Mutating a helical minibinder against a Methanosarcina DUF2383 protein

The target is a DUF2383 domain-containing protein from Methanosarcina, and the sequence here may be just one domain of it.

Target: MTEDMDRIALEGQIKNIQTLIELDEEDIKGYTEDLATQNITEGPHYDETMEIIREKKIHLGELYKKLEILKDETLSSKERILRSLRVC

The site is a long, helical surface that mixes hydrophobic and charged side chains. Against it lies a 93-residue minibinder with two contacting helices.

Starting binder: DLLDEDLELLLELLEELKEILRLMLDEWKDQFKFKKNLYERFRRYRKATGGDEDVEERIRLEEERLEKRYEEQYRDFKQMYQYVDDLIEELKQ

This is the structural model for those sequences.
Amino acid sequence: MTEDMDRIALEGQIKNIQTLIELDEEDIKGYTEDLATQNITEGPHYDETMEIIREKKIHLGELYKKLEILKDETLSSKERILRSLRVC
Amino acid sequence: DLLDEDLELLLELLEELKEILRLMLDEWKDQFKFKKNLYERFRRYRKATGGDEDVEERIRLEEERLEKRYEEQYRDFKQMYQYVDDLIEELKQ
Repeated sequence: MTEDMDRIALEGQIKNIQTLIELDEEDIKGYTEDLATQNITEGPHYDETMEIIREKKIHLGELYKKLEILKDETLSSKERILRSLRVC
Repeated sequence: DLLDEDLELLLELLEELKEILRLMLDEWKDQFKFKKNLYERFRRYRKATGGDEDVEERIRLEEERLEKRYEEQYRDFKQMYQYVDDLIEELKQ
């Protein structure tokens, strides 16, 4: 019984992290395409957009690490969740 | 009727799960705040520098999508948390 509940919680955490990854990936793609489409290669608009992209890429790296832990079959469901929560 | 030791172990496991669910809810809330802050900062900057209306509208739609996904997934975890809490209370009677 409790193992089934742990598994449901794990699946929920995986879904959460995957959603955050998808949003960051979609944002980075969209901002990159906006710059390319408008031929923006320098200036304050370019600088701020690239800064936001950089911040999203850093966060995306953290999310990939969380997801890797959540999918580690050598760990129990509880341990996967707890370790993922500690990734900064 | 199980031994008192079996009941204590079950309660301990459920309390641990309840705390894990609370930590997951806290993380989801923090992730939402972080993303919301990034969207708000970018939108404010674009508005101040004469940003393209099409880009500003897309950012707004992205914020709305984030809010909807946050609400849906928060509700799911909150319901599981409540179920576990109710079960703990029933077992203590």

The binder's first helix runs from the target's Lys78, Ile81 and Leu85, past Leu20 and His59, to Tyr31 and His45. Its second returns alongside, from the target's Asp34 to Met5. Every structure and binding effect here is computed, not measured. Each mutant of the binder is compared with the baseline, the best design so far, which begins as the starting sequence.

1. Leu23Ile + Arg58Trp is a far poorer predicted binder. In the baseline, binder Leu23 rests on the target's Leu85, and binder Arg58 forms a salt bridge with the target's Asp34. Isoleucine is less comfortable in a helix and tryptophan has no charge to offer, but the mutant cannot be placed reliably, so neither can be singled out.

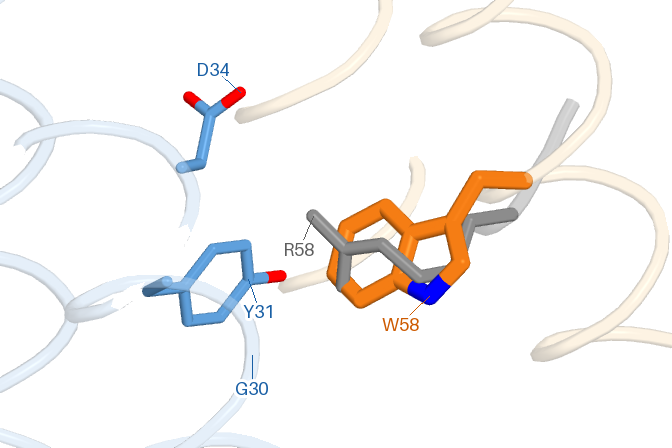
Arg58Trp near the target's Gly30, Tyr31 and Asp34, with the old side chain gray, the new one orange and target residues blue. Only one of the repeated predictions is pictured each time, with dashes for its possible hydrogen bonds; the discussion ignores those that don't recur across predictions.

2. Leu17Glu + Leu23Tyr is expected to reduce affinity sharply. These first-helix leucines cover the target's Met5 and Leu85, respectively. A charge and a bulky ring plausibly suit those greasy partners badly, although there is no dependable model of the complex to check.

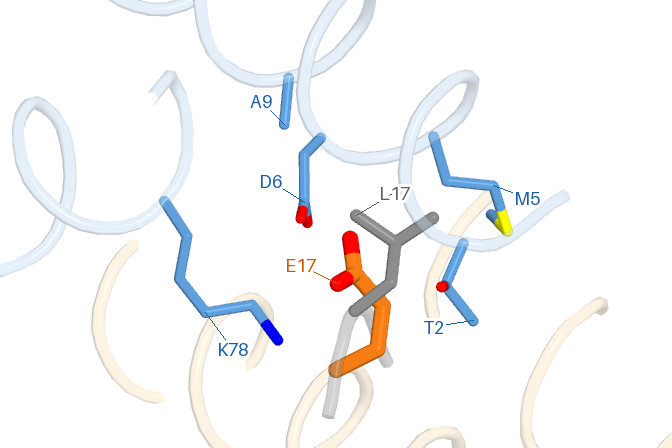
Leu17Glu with the target's Thr2, Met5, Asp6, Ala9 and Lys78.

3. Glu27Ile + Leu66Ile comes out far behind in the prediction, and its binding mode is uncertain. Binder Glu27 hydrogen-bonds to the target's Gln13, pairs with Lys66 and leans on Leu85, while binder Leu66, on the second helix, touches the target's Leu23. Isoleucine cannot make the glutamate's polar interactions, a likely cost, though the second mutation may contribute.

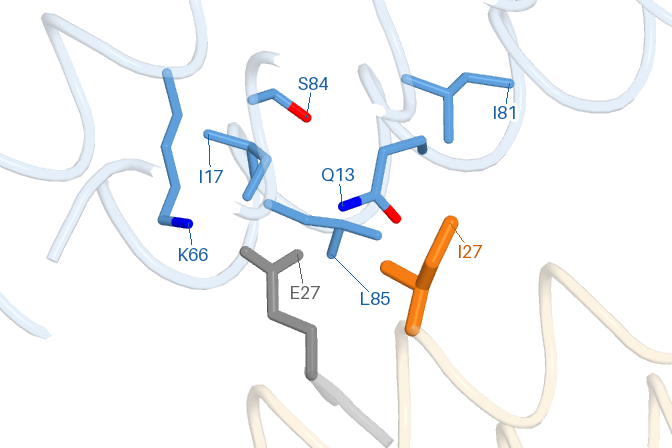
Glu27Ile among the target's Gln13, Ile17, Lys66, Ile81 and Leu85.

4. Tyr39Phe leaves predicted affinity about where it was. Without its hydroxyl, this first-helix residue loses the hydrogen bond to the target's Asp27 and only grazes the target's Tyr31. Binder Lys35 picks up a salt bridge to Asp27, which may compensate. The mutation is not kept.

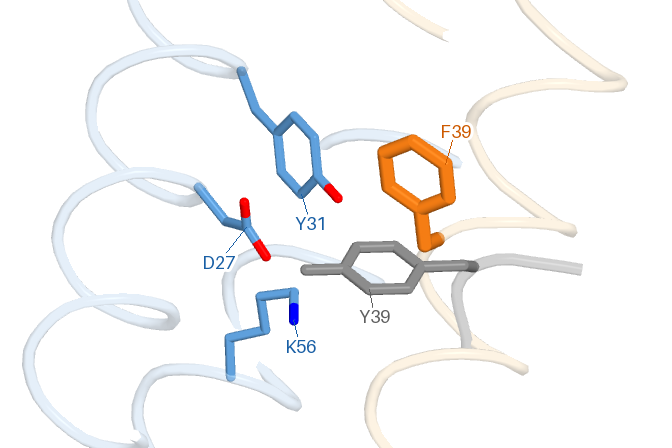
Tyr39Phe beside the target's Asp27, Tyr31 and Lys56.

5. Val55Tyr comes out level in the prediction. Both side chains reach from the second helix to the target's Asp34, and the larger one finds no new partner. The baseline keeps valine.

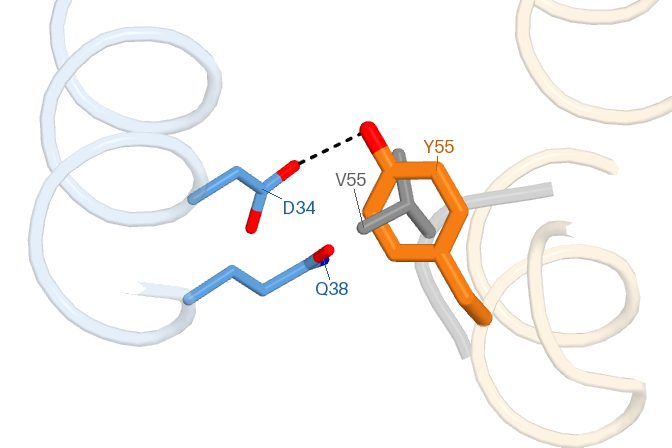
Val55Tyr beside the target's Asp34 and Gln38.

6. Gln31Asp + Arg58Leu is expected to be a much weaker binder. Binder Asp31 retains the glutamine's contact with the target's Leu20 and its hydrogen bond to His59, but Leu58 gives up the Asp34 salt bridge and has no lasting partner. The binder loses a positive charge and gains a negative one against an acid-rich surface, so either mutation could be responsible.

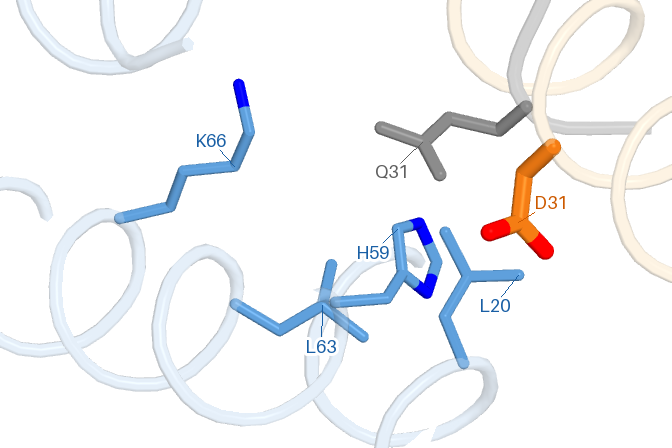
Gln31Asp with the target's Leu20, His59, Leu63 and Lys66.

7. With Ile20Ser + Tyr45Phe, predicted affinity decreases steeply. Binder Ile20 nestles against the target's Lys78, Ile81 and Leu82, whereas serine only skims that patch. At the far end of the helix, Phe45 keeps the tyrosine's packing against the target's Pro44, His45 and Glu48 but drops its hydrogen bond to the Pro44 backbone. Lost hydrophobic burial at position 20 seems the larger sacrifice, though it is not isolated.

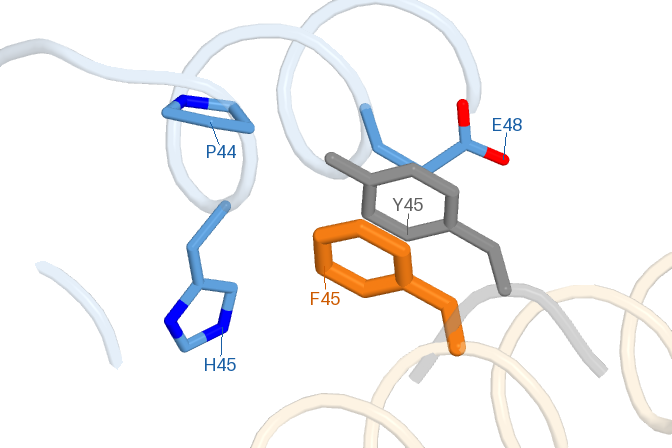
Tyr45Phe against the target's Pro44, His45 and Glu48.

8. Arg58Lys + Glu90Gln is about as good a predicted binder as the baseline. Lysine preserves the salt bridge to the target's Asp34, and binder position 90 makes no consistent target contact before or after. Either basic residue apparently serves at 58, and neither mutation is retained.

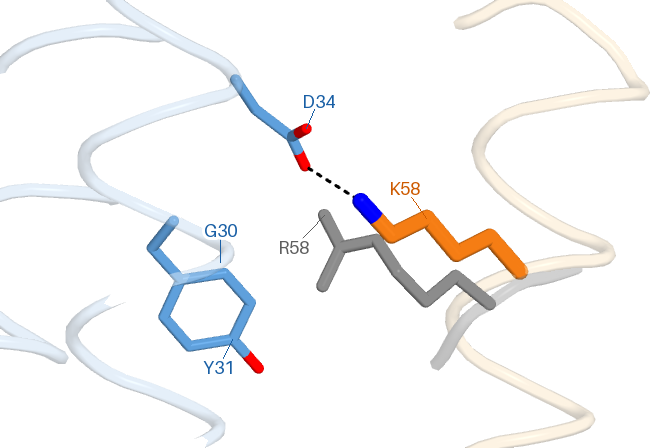
Arg58Lys near the target's Gly30, Tyr31 and Asp34.

9. Leu13Phe is expected to have little effect on affinity. Early in the first helix, the leucine just brushes the target's Thr2 and Lys78, while phenylalanine settles against both and against Asp6. Contacts slip elsewhere, including binder Arg46's hydrogen bond to the target's His45, perhaps cancelling the gain. The baseline stands.

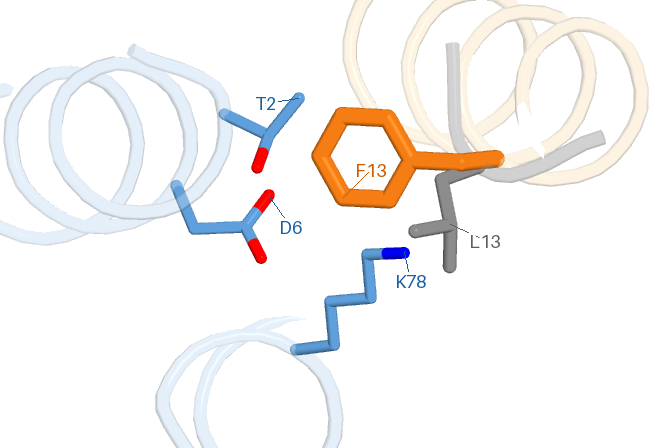
Leu13Phe with the target's Thr2, Asp6 and Lys78.

10. Gln31Asp + Arg58Lys is a much poorer predicted binder. Binder Asp31 again keeps the target's Leu20 and His59, but Lys58 now only skirts Gly30 and Asp34. Because Lys58 was tolerated in mutant 8, suspicion falls on Asp31. In both mutants carrying it, binder Met24 loses the target's Ala9 and binder Lys35 loses the target's Leu20, hinting that the shorter, charged side chain shifts the helix.

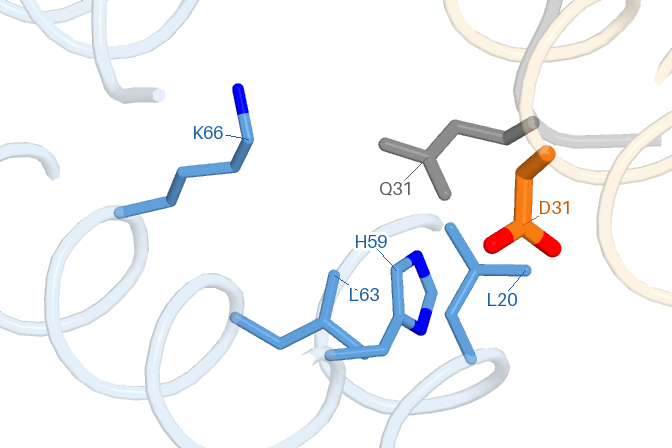
Gln31Asp amid the target's Leu20, His59, Leu63 and Lys66.

11. Phe77Leu is expected to enhance affinity, and it becomes the new baseline. On the second helix, the phenylalanine lies over the target's Gly12, whereas leucine only lightly meets Asn16. Elsewhere, binder Leu13 gains a backbone hydrogen bond to the target's Lys78, binder Trp28 reaches the target's Thr19, and binder Gln73 reaches the target's Lys15, while some other packing is lost. The smaller side chain may let the helices seat better, since its own contacts do not explain the gain.

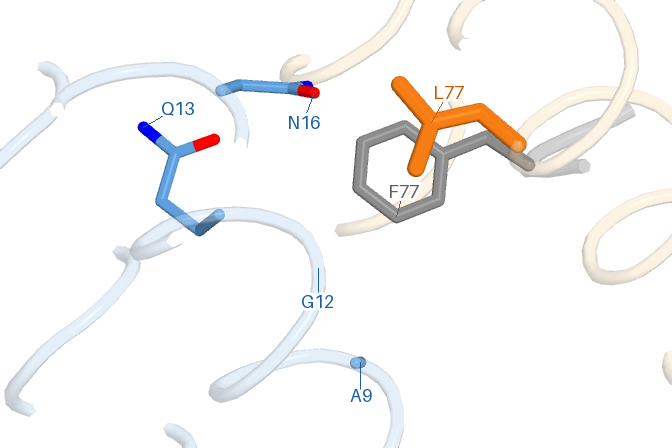
Phe77Leu facing the target's Ala9, Gly12, Gln13 and Asn16.

12. Glu16Val + Tyr39Phe falls far behind the new baseline in the prediction, with no trustworthy placement on the target. Valine cannot form binder Glu16's salt bridge to the target's Lys78, and Phe39 cannot hydrogen-bond to the target's Asp27. Tyr39Phe alone was neutral on the earlier baseline, so Glu16Val is the likelier cause, through lost charge or valine's poorer fit in a helix.

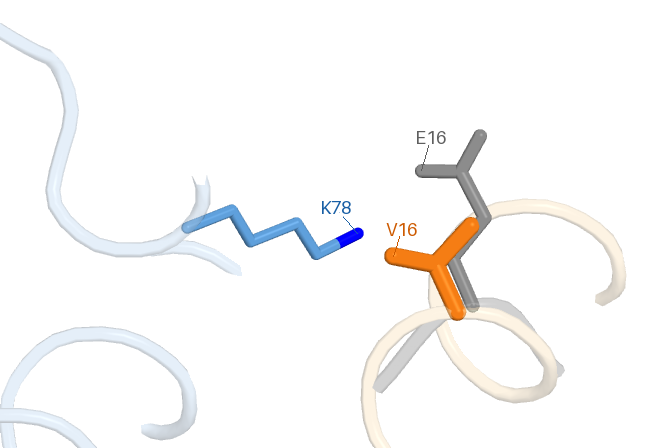
Glu16Val beside the target's Lys78, with the mutant laid onto the earlier design's pose.

13. Ile20Trp + Tyr45Leu is expected to reduce affinity greatly. Binder Trp20 keeps the target's Lys78, Ile81 and Leu82, reaches Ala9 and hydrogen-bonds to Asp6. Yet binder Met24 loses the target's Ile81, and binder Leu13 loses its bond to Lys78, as though the ring wedges its neighbours away. Leu45 also lets go of the target's Pro44, His45 and Glu48, so the blame may be shared.

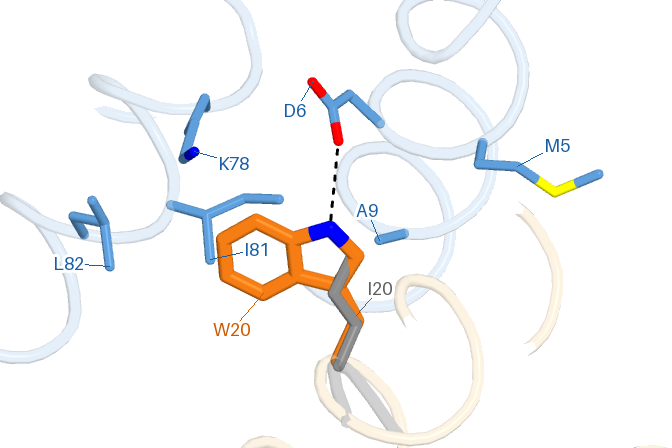
Ile20Trp with the target's Asp6, Ala9, Lys78, Ile81 and Leu82, the old binder laid onto the new pose.

14. Lys33Ala + Tyr45Ile makes no real difference to predicted affinity and is set aside. Binder position 33 stays clear of the target either way. Ile45 gives up the tyrosine's backbone hydrogen bonds but still lies against the target's His45 and Glu48, and binder Thr49 now meets His45 too. Those bonds look dispensable, which points further toward position 20 in mutants 7 and 13.

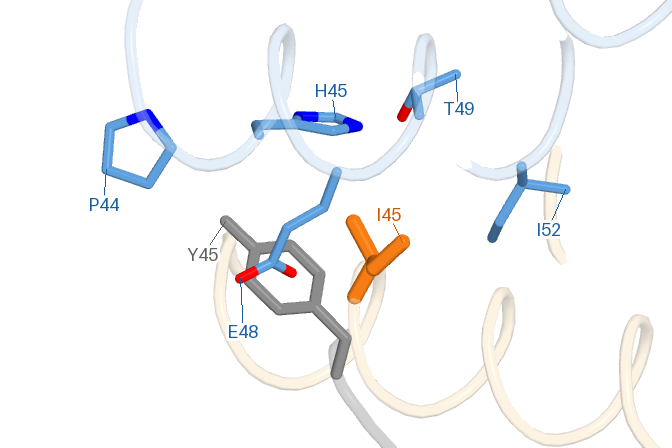
Tyr45Ile with the target's Pro44, His45, Glu48, Thr49 and Ile52.

15. Arg41Phe + Arg58Met is a poorer predicted binder. The arginines, one on each binder helix, form salt bridges with the target's Glu55 and Asp34, respectively. Phe41 finds no stable partner, and Met58 turns to the target's Tyr31. That nonpolar contact seemingly cannot replace the lost charge pairing, though the two effects cannot be separated.

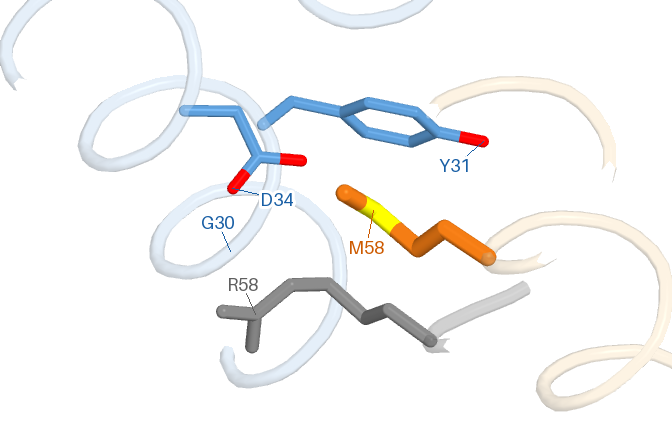
Arg58Met near the target's Gly30, Tyr31 and Asp34.

16. With Tyr45Glu + Arg69Glu, predicted affinity is essentially unchanged. Binder Glu45 remains against the target's His45 and Glu48. On the second helix, Glu69 still touches the target's Thr19 but loses the arginine's hydrogen bond to it and the salt bridge to Glu22. New packing, such as binder Ile59 against the target's Tyr31, may offset this. Neither mutation is carried forward.

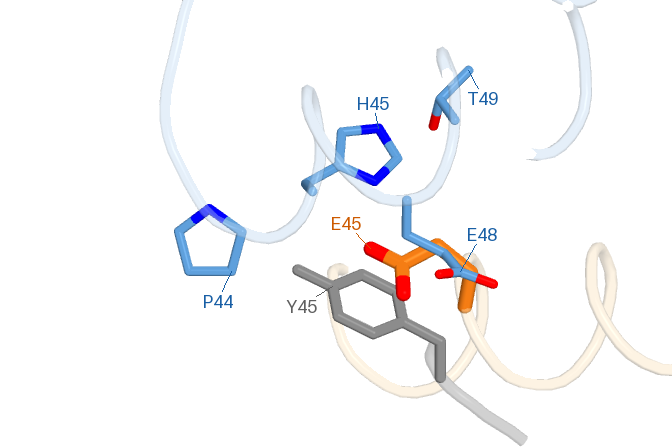
Tyr45Glu with the target's Pro44, His45, Glu48 and Thr49.

17. Phe42Met ties with the baseline in the prediction. Late in the first helix, the phenylalanine sits against the target's Tyr31, Thr49 and Ile52. Methionine loses Tyr31 but keeps the others, and binder Arg41 also closes on Ile52, so a flexible hydrophobic chain seems adequate. Phenylalanine stays.

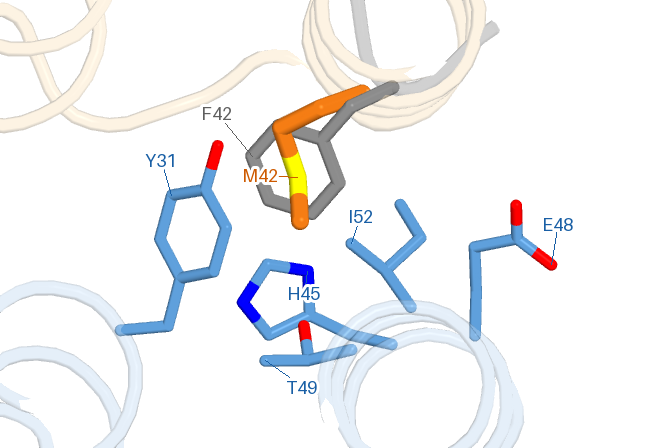
Phe42Met among the target's Tyr31, His45, Glu48, Thr49 and Ile52.

18. Gln31Tyr + Phe42Val is neither a better nor a poorer predicted binder, and is not adopted. The binder's new Tyr31 spreads over the target's Leu20, Leu23, Asp24 and His59, trading the hydrogen bond to His59 for one to Asp24. Val42 keeps the target's Ile52 and meets Glu48, but loses the target's Tyr31 and Thr49. A gain at one position could be masking a loss at the other.

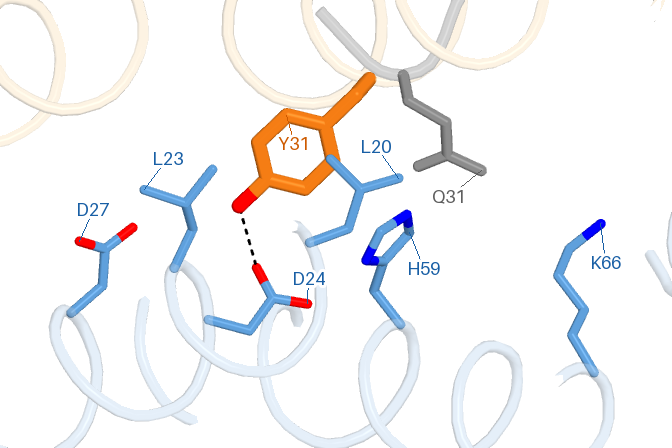
Gln31Tyr with the target's Leu20, Leu23, Asp24, Asp27 and His59.

19. Leu13Ser + Phe42Tyr is expected to be a stronger binder and becomes the baseline. Binder Ser13 keeps the leucine's contact with the target's Thr2 and its backbone bond to Lys78, and adds a further hydrogen bond to that lysine. Tyr42 preserves the ring's packing against the target's Tyr31, Thr49 and Ile52 while hydrogen-bonding to Asp34, and binder Arg46 gains a bond to the target's Gln38. Each new hydroxyl seems to find a partner without costing its position any contact, but neither was tried alone.

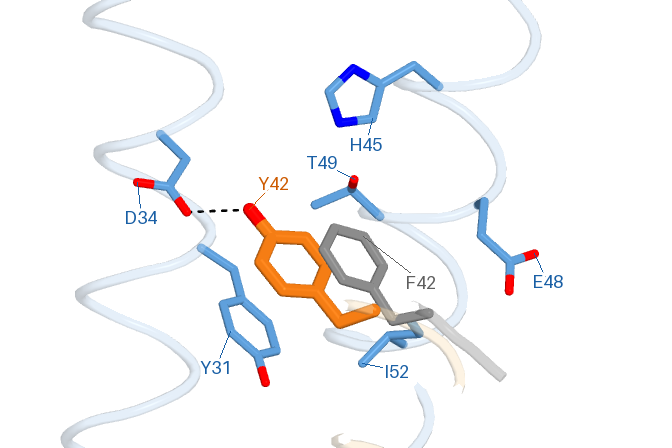
Phe42Tyr with the target's Tyr31, Asp34, Thr49 and Ile52.

The best design carries Leu13Ser + Phe42Tyr + Phe77Leu. It is a far better predicted binder than the starting sequence, and its interface is modelled with confidence.

Final binder: DLLDEDLELLLESLEELKEILRLMLDEWKDQFKFKKNLYERYRRYRKATGGDEDVEERIRLEEERLEKRYEEQYRDLKQMYQYVDDLIEELKQ

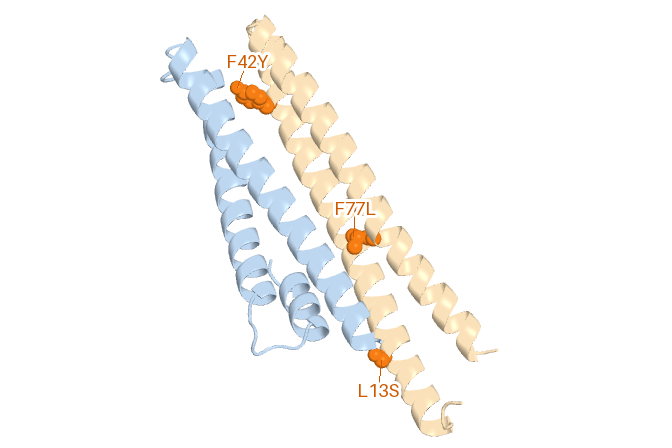
The whole final complex, target in pale blue and binder in pale orange, with side chains that differ from the start as orange spheres.

For this target, the predictions favor a hydrophobic strip on the binder's first helix, supported by well-placed polar partners. They favor keeping binder Leu17, Ile20 and Leu23 over the target's Met5, Ile81, Leu82 and Leu85, with a medium-sized aliphatic residue at 20. They also favor glutamates at binder positions 16 and 27 for the target's Lys78 and Lys66, and basic residues at 41 and 58 for its Glu55 and Asp34. Most of this evidence comes from paired mutations, so the individual assignments are inferences.

The clearest single preference is leucine over phenylalanine at binder position 77, opposite the target's Gly12. Serine at 13 and tyrosine at 42 are favored as a pair, while binder positions 39, 45, 55 and 69 accept some substitutions with little predicted effect. The things to avoid are aspartate at binder position 31, a very small or very bulky residue at 20, charge in the hydrophobic strip, and nonpolar replacements for the salt bridges at 16, 27, 41 and 58.